Scientist: How can a nanobody cover a hydrophobic patch on a set of helices while accommodating the charges around it? The target is an HPt domain-containing protein.

Target sequence: MIYNLDKINEMAEGDMDFINSVISVFLDEVPQDLEGLEAALGQQNYEQVYQLAHKIKPNVDLLGMEQTRAVALQIETLGKNEANMNEIQAVFPVLKKDIHQVVSELKKDFNL

Starting nanobody: EVQLVESGGGLVQAGGSLRLSCVASGIKDLLGMMAWYRQPPGNERDWVATIYKTLTKYADSVKGRFTVSRDNAKNTLYLQMNSLEPEDTATYYCWDEDRKIWGQGTLVTVSS

The predicted pose of the binder on its target:
Amino acid sequence: MIYNLDKINEMAEGDMDFINSVISVFLDEVPQDLEGLEAALGQQNYEQVYQLAHKIKPNVDLLGMEQTRAVALQIETLGKNEANMNEIQAVFPVLKKDIHQVVSELKKDFNL
Amino acid sequence: EVQLVESGGGLVQAGGSLRLSCVASGIKDLLGMMAWYRQPPGNERDWVATIYKTLTKYADSVKGRFTVSRDNAKNTLYLQMNSLEPEDTATYYCWDEDRKIWGQGTLVTVSS
């Protein structure tokens, strides 16, 4: 299991309705943001790479995905600095893999 | 350098109202989950309220009296406190889960 709910539980006193709402927001937004980020990489659009990595980062953090967060931060930083599209493209597959995995696990665990 | 600065604390009579602000400096935006905590004199820090996008959750002791909100254009988190009671006396802190940082705190004293 690539995720955990420890952060959400702490800040919501284990309220399952609140947790389900946070998970629903993740599933509604993060896959689309990931697709947008991939498209931005193909277009060498640094601004969109920066904006979409910045948007994804707090969502993977909230699910306790610390290594995935670190990759999102790296992509965000490189995109903001308009530096080294090759490096971004090299690490992006890690972000994509982790997000696809967590989406699959969340759908299974929350019967979606 | 990223900092959270709380303000709006002070002395207020029971039944009164205060609005606390938490201004983030050195950052572009506040996209992640944020919370208010409070530390009564001589006690541990207690969770008060959480906000994530439009989702909010409150501790039972403040529900119906406190409202958390956020203005992303100003990078500011708010806590509107109504119907204040002496038991609300505490130093209030904001927490940014994405960045793992606390503000410096602002003291609220509620007199009878």

Colleague: Every structure and outcome here is computed, and none is measured. Numbering runs sequentially along each chain, without an antibody scheme.

Scientist: In the binder's CDR2, what about Y to W at position 52 and L to K at position 55? Y52 touches target V22, V25 and L62 and hydrogen-bonds to N59; L55 touches target F18, S21 and V22.

Colleague: The pair is predicted to be beneficial and becomes the running best. W52 loses the hydrogen bond but adds target F18 and S21, while K55 hydrogen-bonds to target S21. The larger ring may cover the patch better, though neither change is isolated.

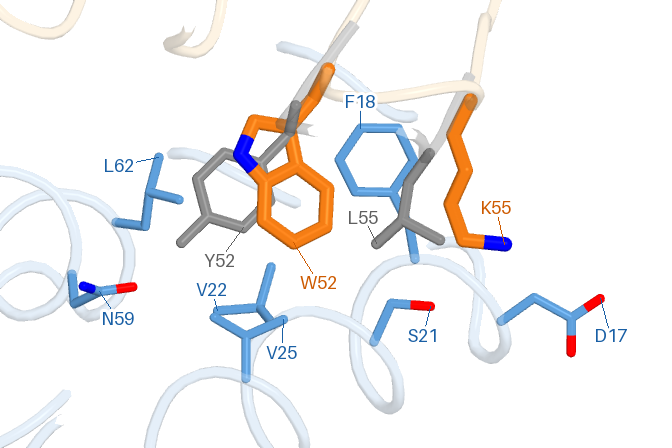
Changes at binder positions 52 and 55 near target F18, S21 and V22, with old side chains gray, new ones orange and target residues blue. Each close-up shows one of several predicted models, with close polar atoms joined by dashes; the text follows the consensus of the predictions, so the two can differ.

Scientist: And K to F at position 57, Y to W at 58 and E to P at 97? Binder K57 meets target A12, D15 and F18, Y58 grazes target E13, and E97 forms a salt bridge with target K7.

Colleague: That is expected to hurt badly. No reliable binding arrangement emerges, so contacts cannot explain it; proline might distort CDR3.

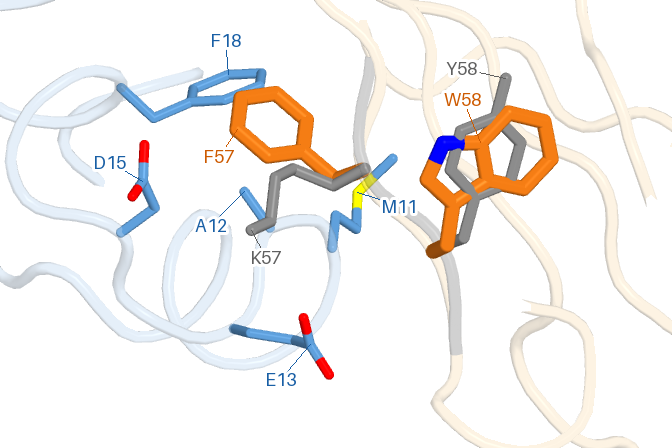
Binder F57 and W58, laid onto the earlier pose, near target E13, D15 and F18.

Scientist: Take L to Q at position 31, K to H at 53 and E to S at 97. L31 has no stable contact, K53 touches target V25, and E97 pairs with target K7.

Colleague: This mutant is predicted to be strongly deleterious. Its placement is uncertain, and no single change can be blamed.

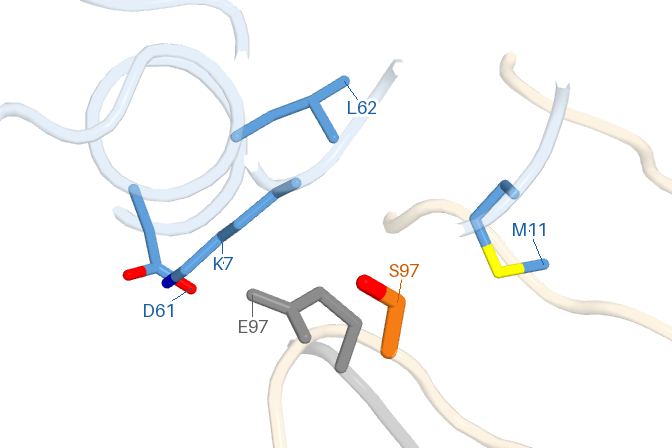
E to S at binder position 97, near target K7, M11 and D61.

Scientist: What of W to F at position 52, K to R at 55 and K to E at 100? The first two touch target F18 and S21; K100 pairs with target D61 and E66.

Colleague: These are expected to hurt greatly, leaving no dependable complex. A glutamate facing two acids could be repelled.

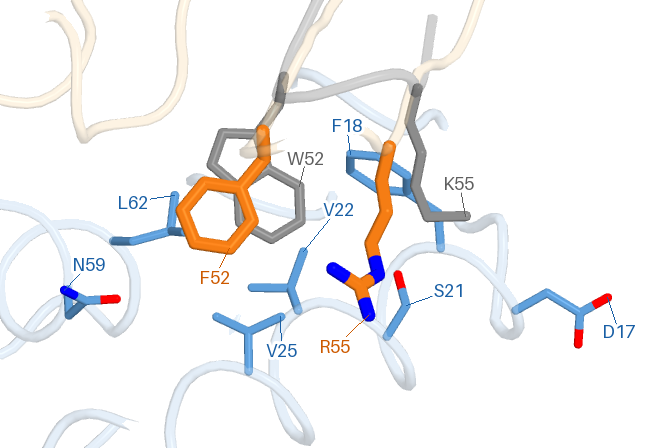
Binder changes to F52 and R55, near target F18, S21 and V22.

Scientist: In CDR3, how about E to V at position 97 and D to Y at 98? E97 touches target K7 and D61, and D98's backbone hydrogen-bonds to target R69.

Colleague: Together they are predicted to be deleterious. V97 touches target K7 and M11, and Y98 lies against target K57, P58, D61 and R69. W52 loses target F18 and S21, but the cause is unclear.

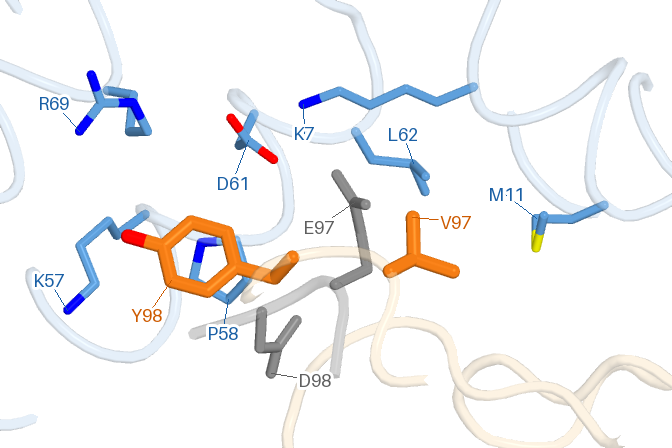
Binder changes to V97 and Y98, near target K7, P58 and R69.

Scientist: Suppose D to Y at position 98 comes with K to H at 53, altering residues that contact target R69 and V25, respectively?

Colleague: That combination is expected to hurt severely. Y98 makes the same contacts as before, and H53 still touches target V25. Losing a positive charge near target E29 might matter, although the running best has no salt bridge there.

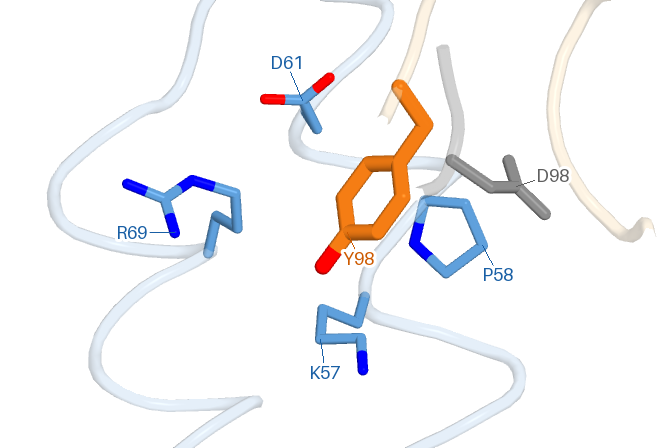
D to Y at binder position 98, near target K57, P58, D61 and R69.

Scientist: And L to Q at position 31, K to L at 55 and D to Y at 98? L31 lacks a steady partner, K55 hydrogen-bonds to target S21, and D98 to target R69.

Colleague: This is expected to help, and all three enter the running best. Q31 hydrogen-bonds to target H54, L55 regains target V22, and Y98 covers target K57, P58, D61 and R69. Since Y98 also appears in losing mutants, its companions probably matter.

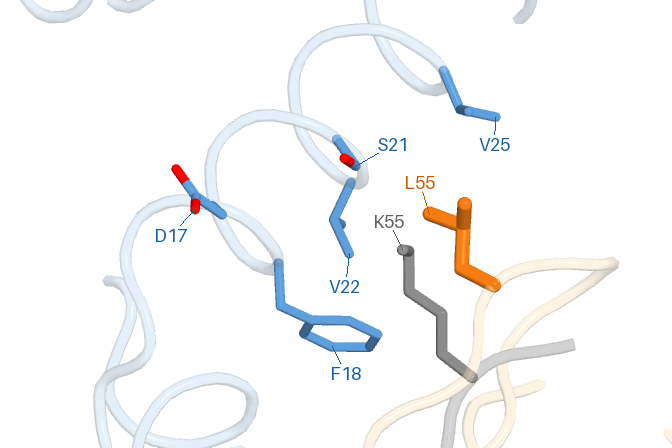
K to L at binder position 55, near target F18, S21 and V22.

Scientist: Consider M to T at position 33, T to D at 50 and Y to L at 98. M33 touches target M11, F18 and L62, T50 bonds to target M11's backbone, and Y98 covers the area around target P58.

Colleague: The set is predicted to be highly deleterious, with no convincing placement. Shortening methionine and adding charge beside the hydrophobic patch may spoil the packing.

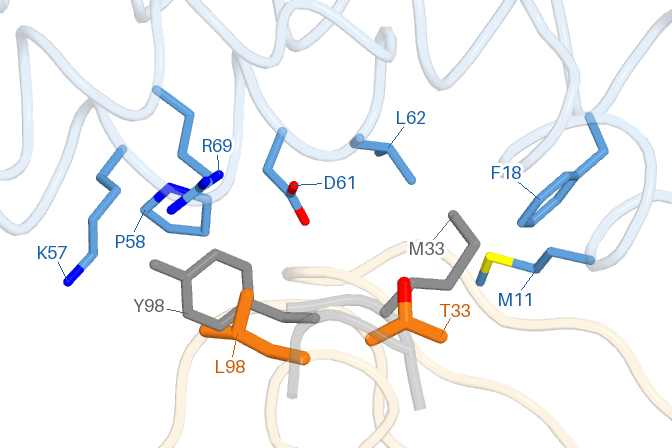
Binder changes to T33 and L98, near target M11, F18 and P58.

Scientist: What about K to H at position 57 and E to S at 97? The old residues form salt bridges with target D15 and K7, respectively, and E97 sits near target D61.

Colleague: The pair is predicted to be beneficial and joins the running best. H57 hydrogen-bonds to target A12's backbone while touching D15 and F18. S97's backbone bonds to target K7. Relieving repulsion from target D61 may help offset the lost salt bridges, though removing that charge does not rescue earlier mutants.

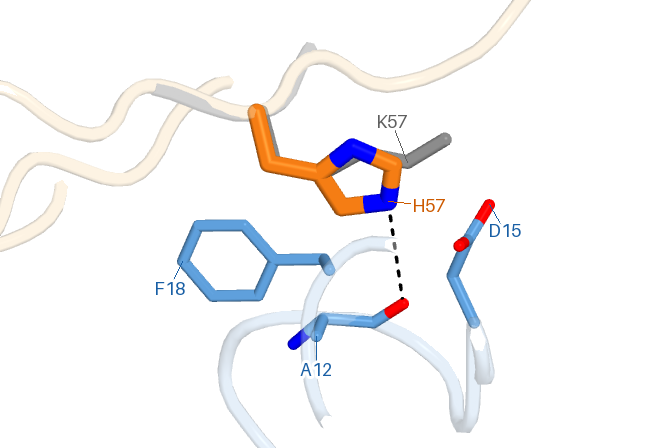
K to H at binder position 57, near target A12, D15 and F18.

Scientist: Then W to L at position 52 and H to R at 57? W52 covers target V22, V25 and L62; H57 meets target A12, D15 and F18.

Colleague: They are expected to hurt substantially. R57 gains a salt bridge to target D15, but L52 reaches only target V22. Lost hydrophobic coverage is a plausible cause.

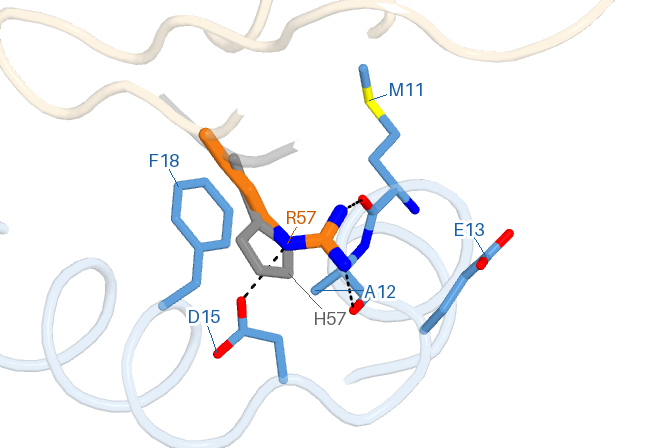
H to R at binder position 57, near target M11, A12 and D15.

Scientist: How about L to M at position 55, T to V at 56 and Y to R at 98? L55 touches target S21 and V22, T56 brushes target F18, and Y98's partners include target K57 and R69.

Colleague: This mutant is predicted to be strongly deleterious, and its orientation is unresolved. Those two positive target residues might repel arginine.

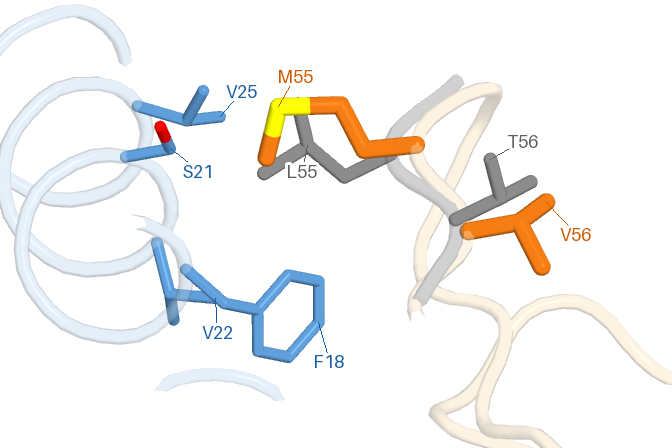
Binder M55 and V56, laid onto the earlier pose, near target F18, S21 and V22.

Scientist: And K to S at position 53, T to H at 54 and H to R at 57? K53 now pairs with target E29, T54 has no consistent contact, and H57 bonds to target A12.

Colleague: These are expected to hurt considerably. S53 hydrogen-bonds to target E29, H54 touches target V25, and R57 pairs with target D15. Both R57 mutants lose binder W47's bond to target M11, suggesting that arginine disturbs the fit. Losing the lysine's salt bridge may also contribute.

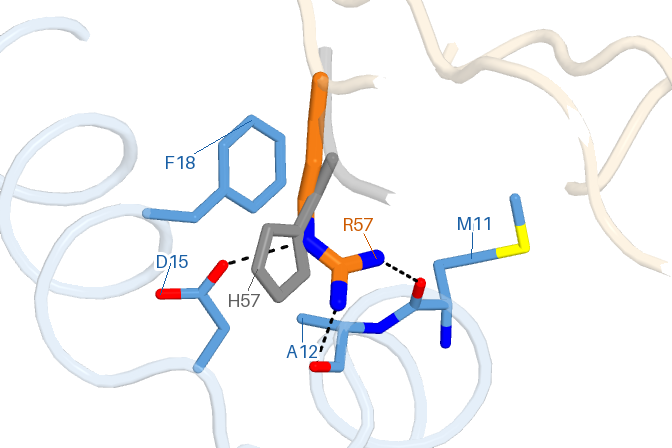
H to R at binder position 57, beside target M11, D15 and F18.

Scientist: What of Q to L at position 31 and L to V at 55? Q31 hydrogen-bonds to target H54's side chain and backbone; L55 touches target S21 and V22.

Colleague: The pair is predicted to be deleterious. L31 still touches target H54 and P58 but lacks those bonds, while V55 trades target V22 for F18. Either loss could explain it.

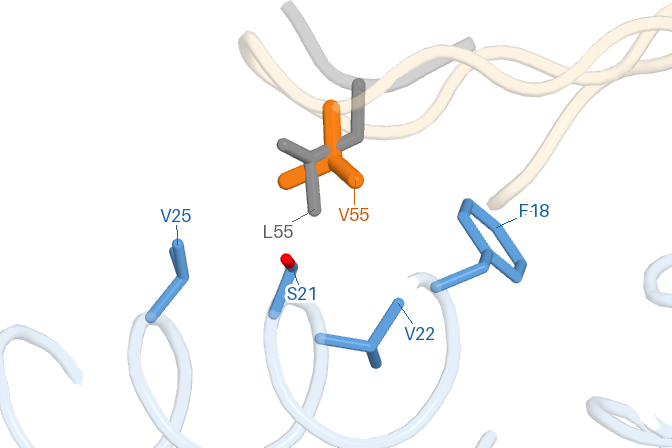
L to V at binder position 55, near target F18, S21 and V22.

Scientist: Take K to S at position 28 and D to Y at 29. The old residues hydrogen-bond to target Y50 and H54, respectively.

Colleague: That is predicted to be roughly neutral, so the running best stays. Neither new residue holds a contact, suggesting that those bonds contribute little.

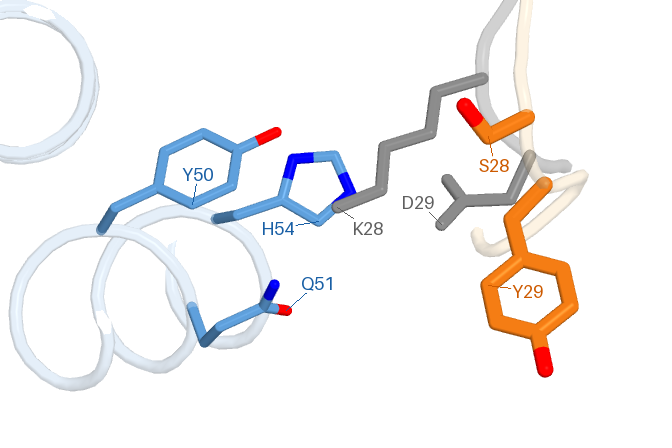
Binder changes to S28 and Y29, near target Y50, Q51 and H54.

Scientist: And T to Y at position 50, S to T at 97 and Y to K at 98? T50 and S97 both touch target M11, while Y98 rests against target K57, P58, D61 and R69.

Colleague: They are expected to hurt badly, with no trustworthy complex. Tyrosine might crowd target M11, and lysine would face positive neighbours.

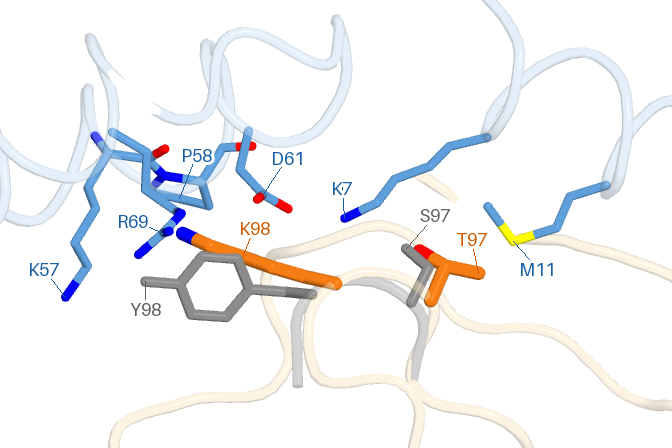
Binder T97 and K98, laid onto the earlier pose, near target K7, K57 and R69.

Scientist: What about S to W at position 97 and Y to N at 98? S97 bonds to target K7, and Y98 covers target P58 and its neighbours.

Colleague: This is predicted to be highly deleterious. W97 touches target E10 and M11, but N98 only skims target P58 and D61. Lost aromatic packing probably contributes, and binder Q31 loses contacts too.

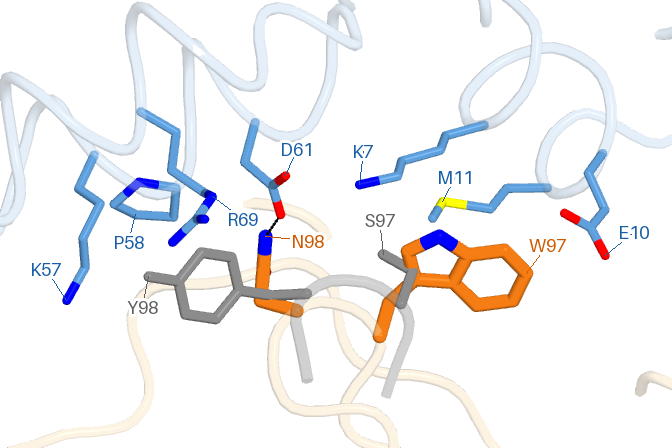
Binder changes to W97 and N98, near target E10, M11 and P58.

Scientist: Which design is best overall?

Colleague: The one carrying Q31, W52, H57, S97 and Y98, with leucine restored at 55. It is predicted to be far better than the start, with a confidently modelled interface.

Its sequence: EVQLVESGGGLVQAGGSLRLSCVASGIKDLQGMMAWYRQPPGNERDWVATIWKTLTHYADSVKGRFTVSRDNAKNTLYLQMNSLEPEDTATYYCWDSYRKIWGQGTLVTVSS

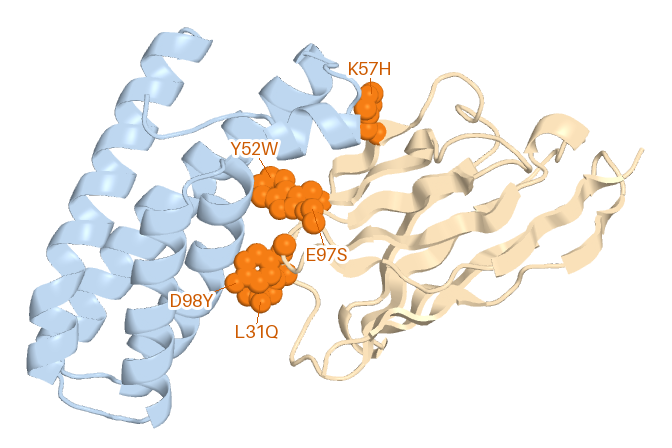
The final complex, with target pale blue, binder pale orange and side chains that differ from the start as orange spheres.

Scientist: So what does this target want from a binder?

Colleague: The predictions favor hydrophobic coverage of target M11, F18, V22, V25 and L62, supplied by binder M33, W47, a compact T50, a large aromatic at 52 and leucine at 55. In the right combination, they also favor tyrosine at 98 over target P58. Around that core, they prefer uncharged hydrogen-bonding residues at binder positions 31, 57 and 97, with lysines at 53 and 100 facing target E29 and E66.

They disfavor binder mutants with a smaller residue at 52, arginine at 57, bulk or charge at 50, or positive charge at 98. Because every mutant combines changes, each single-position preference remains an inference.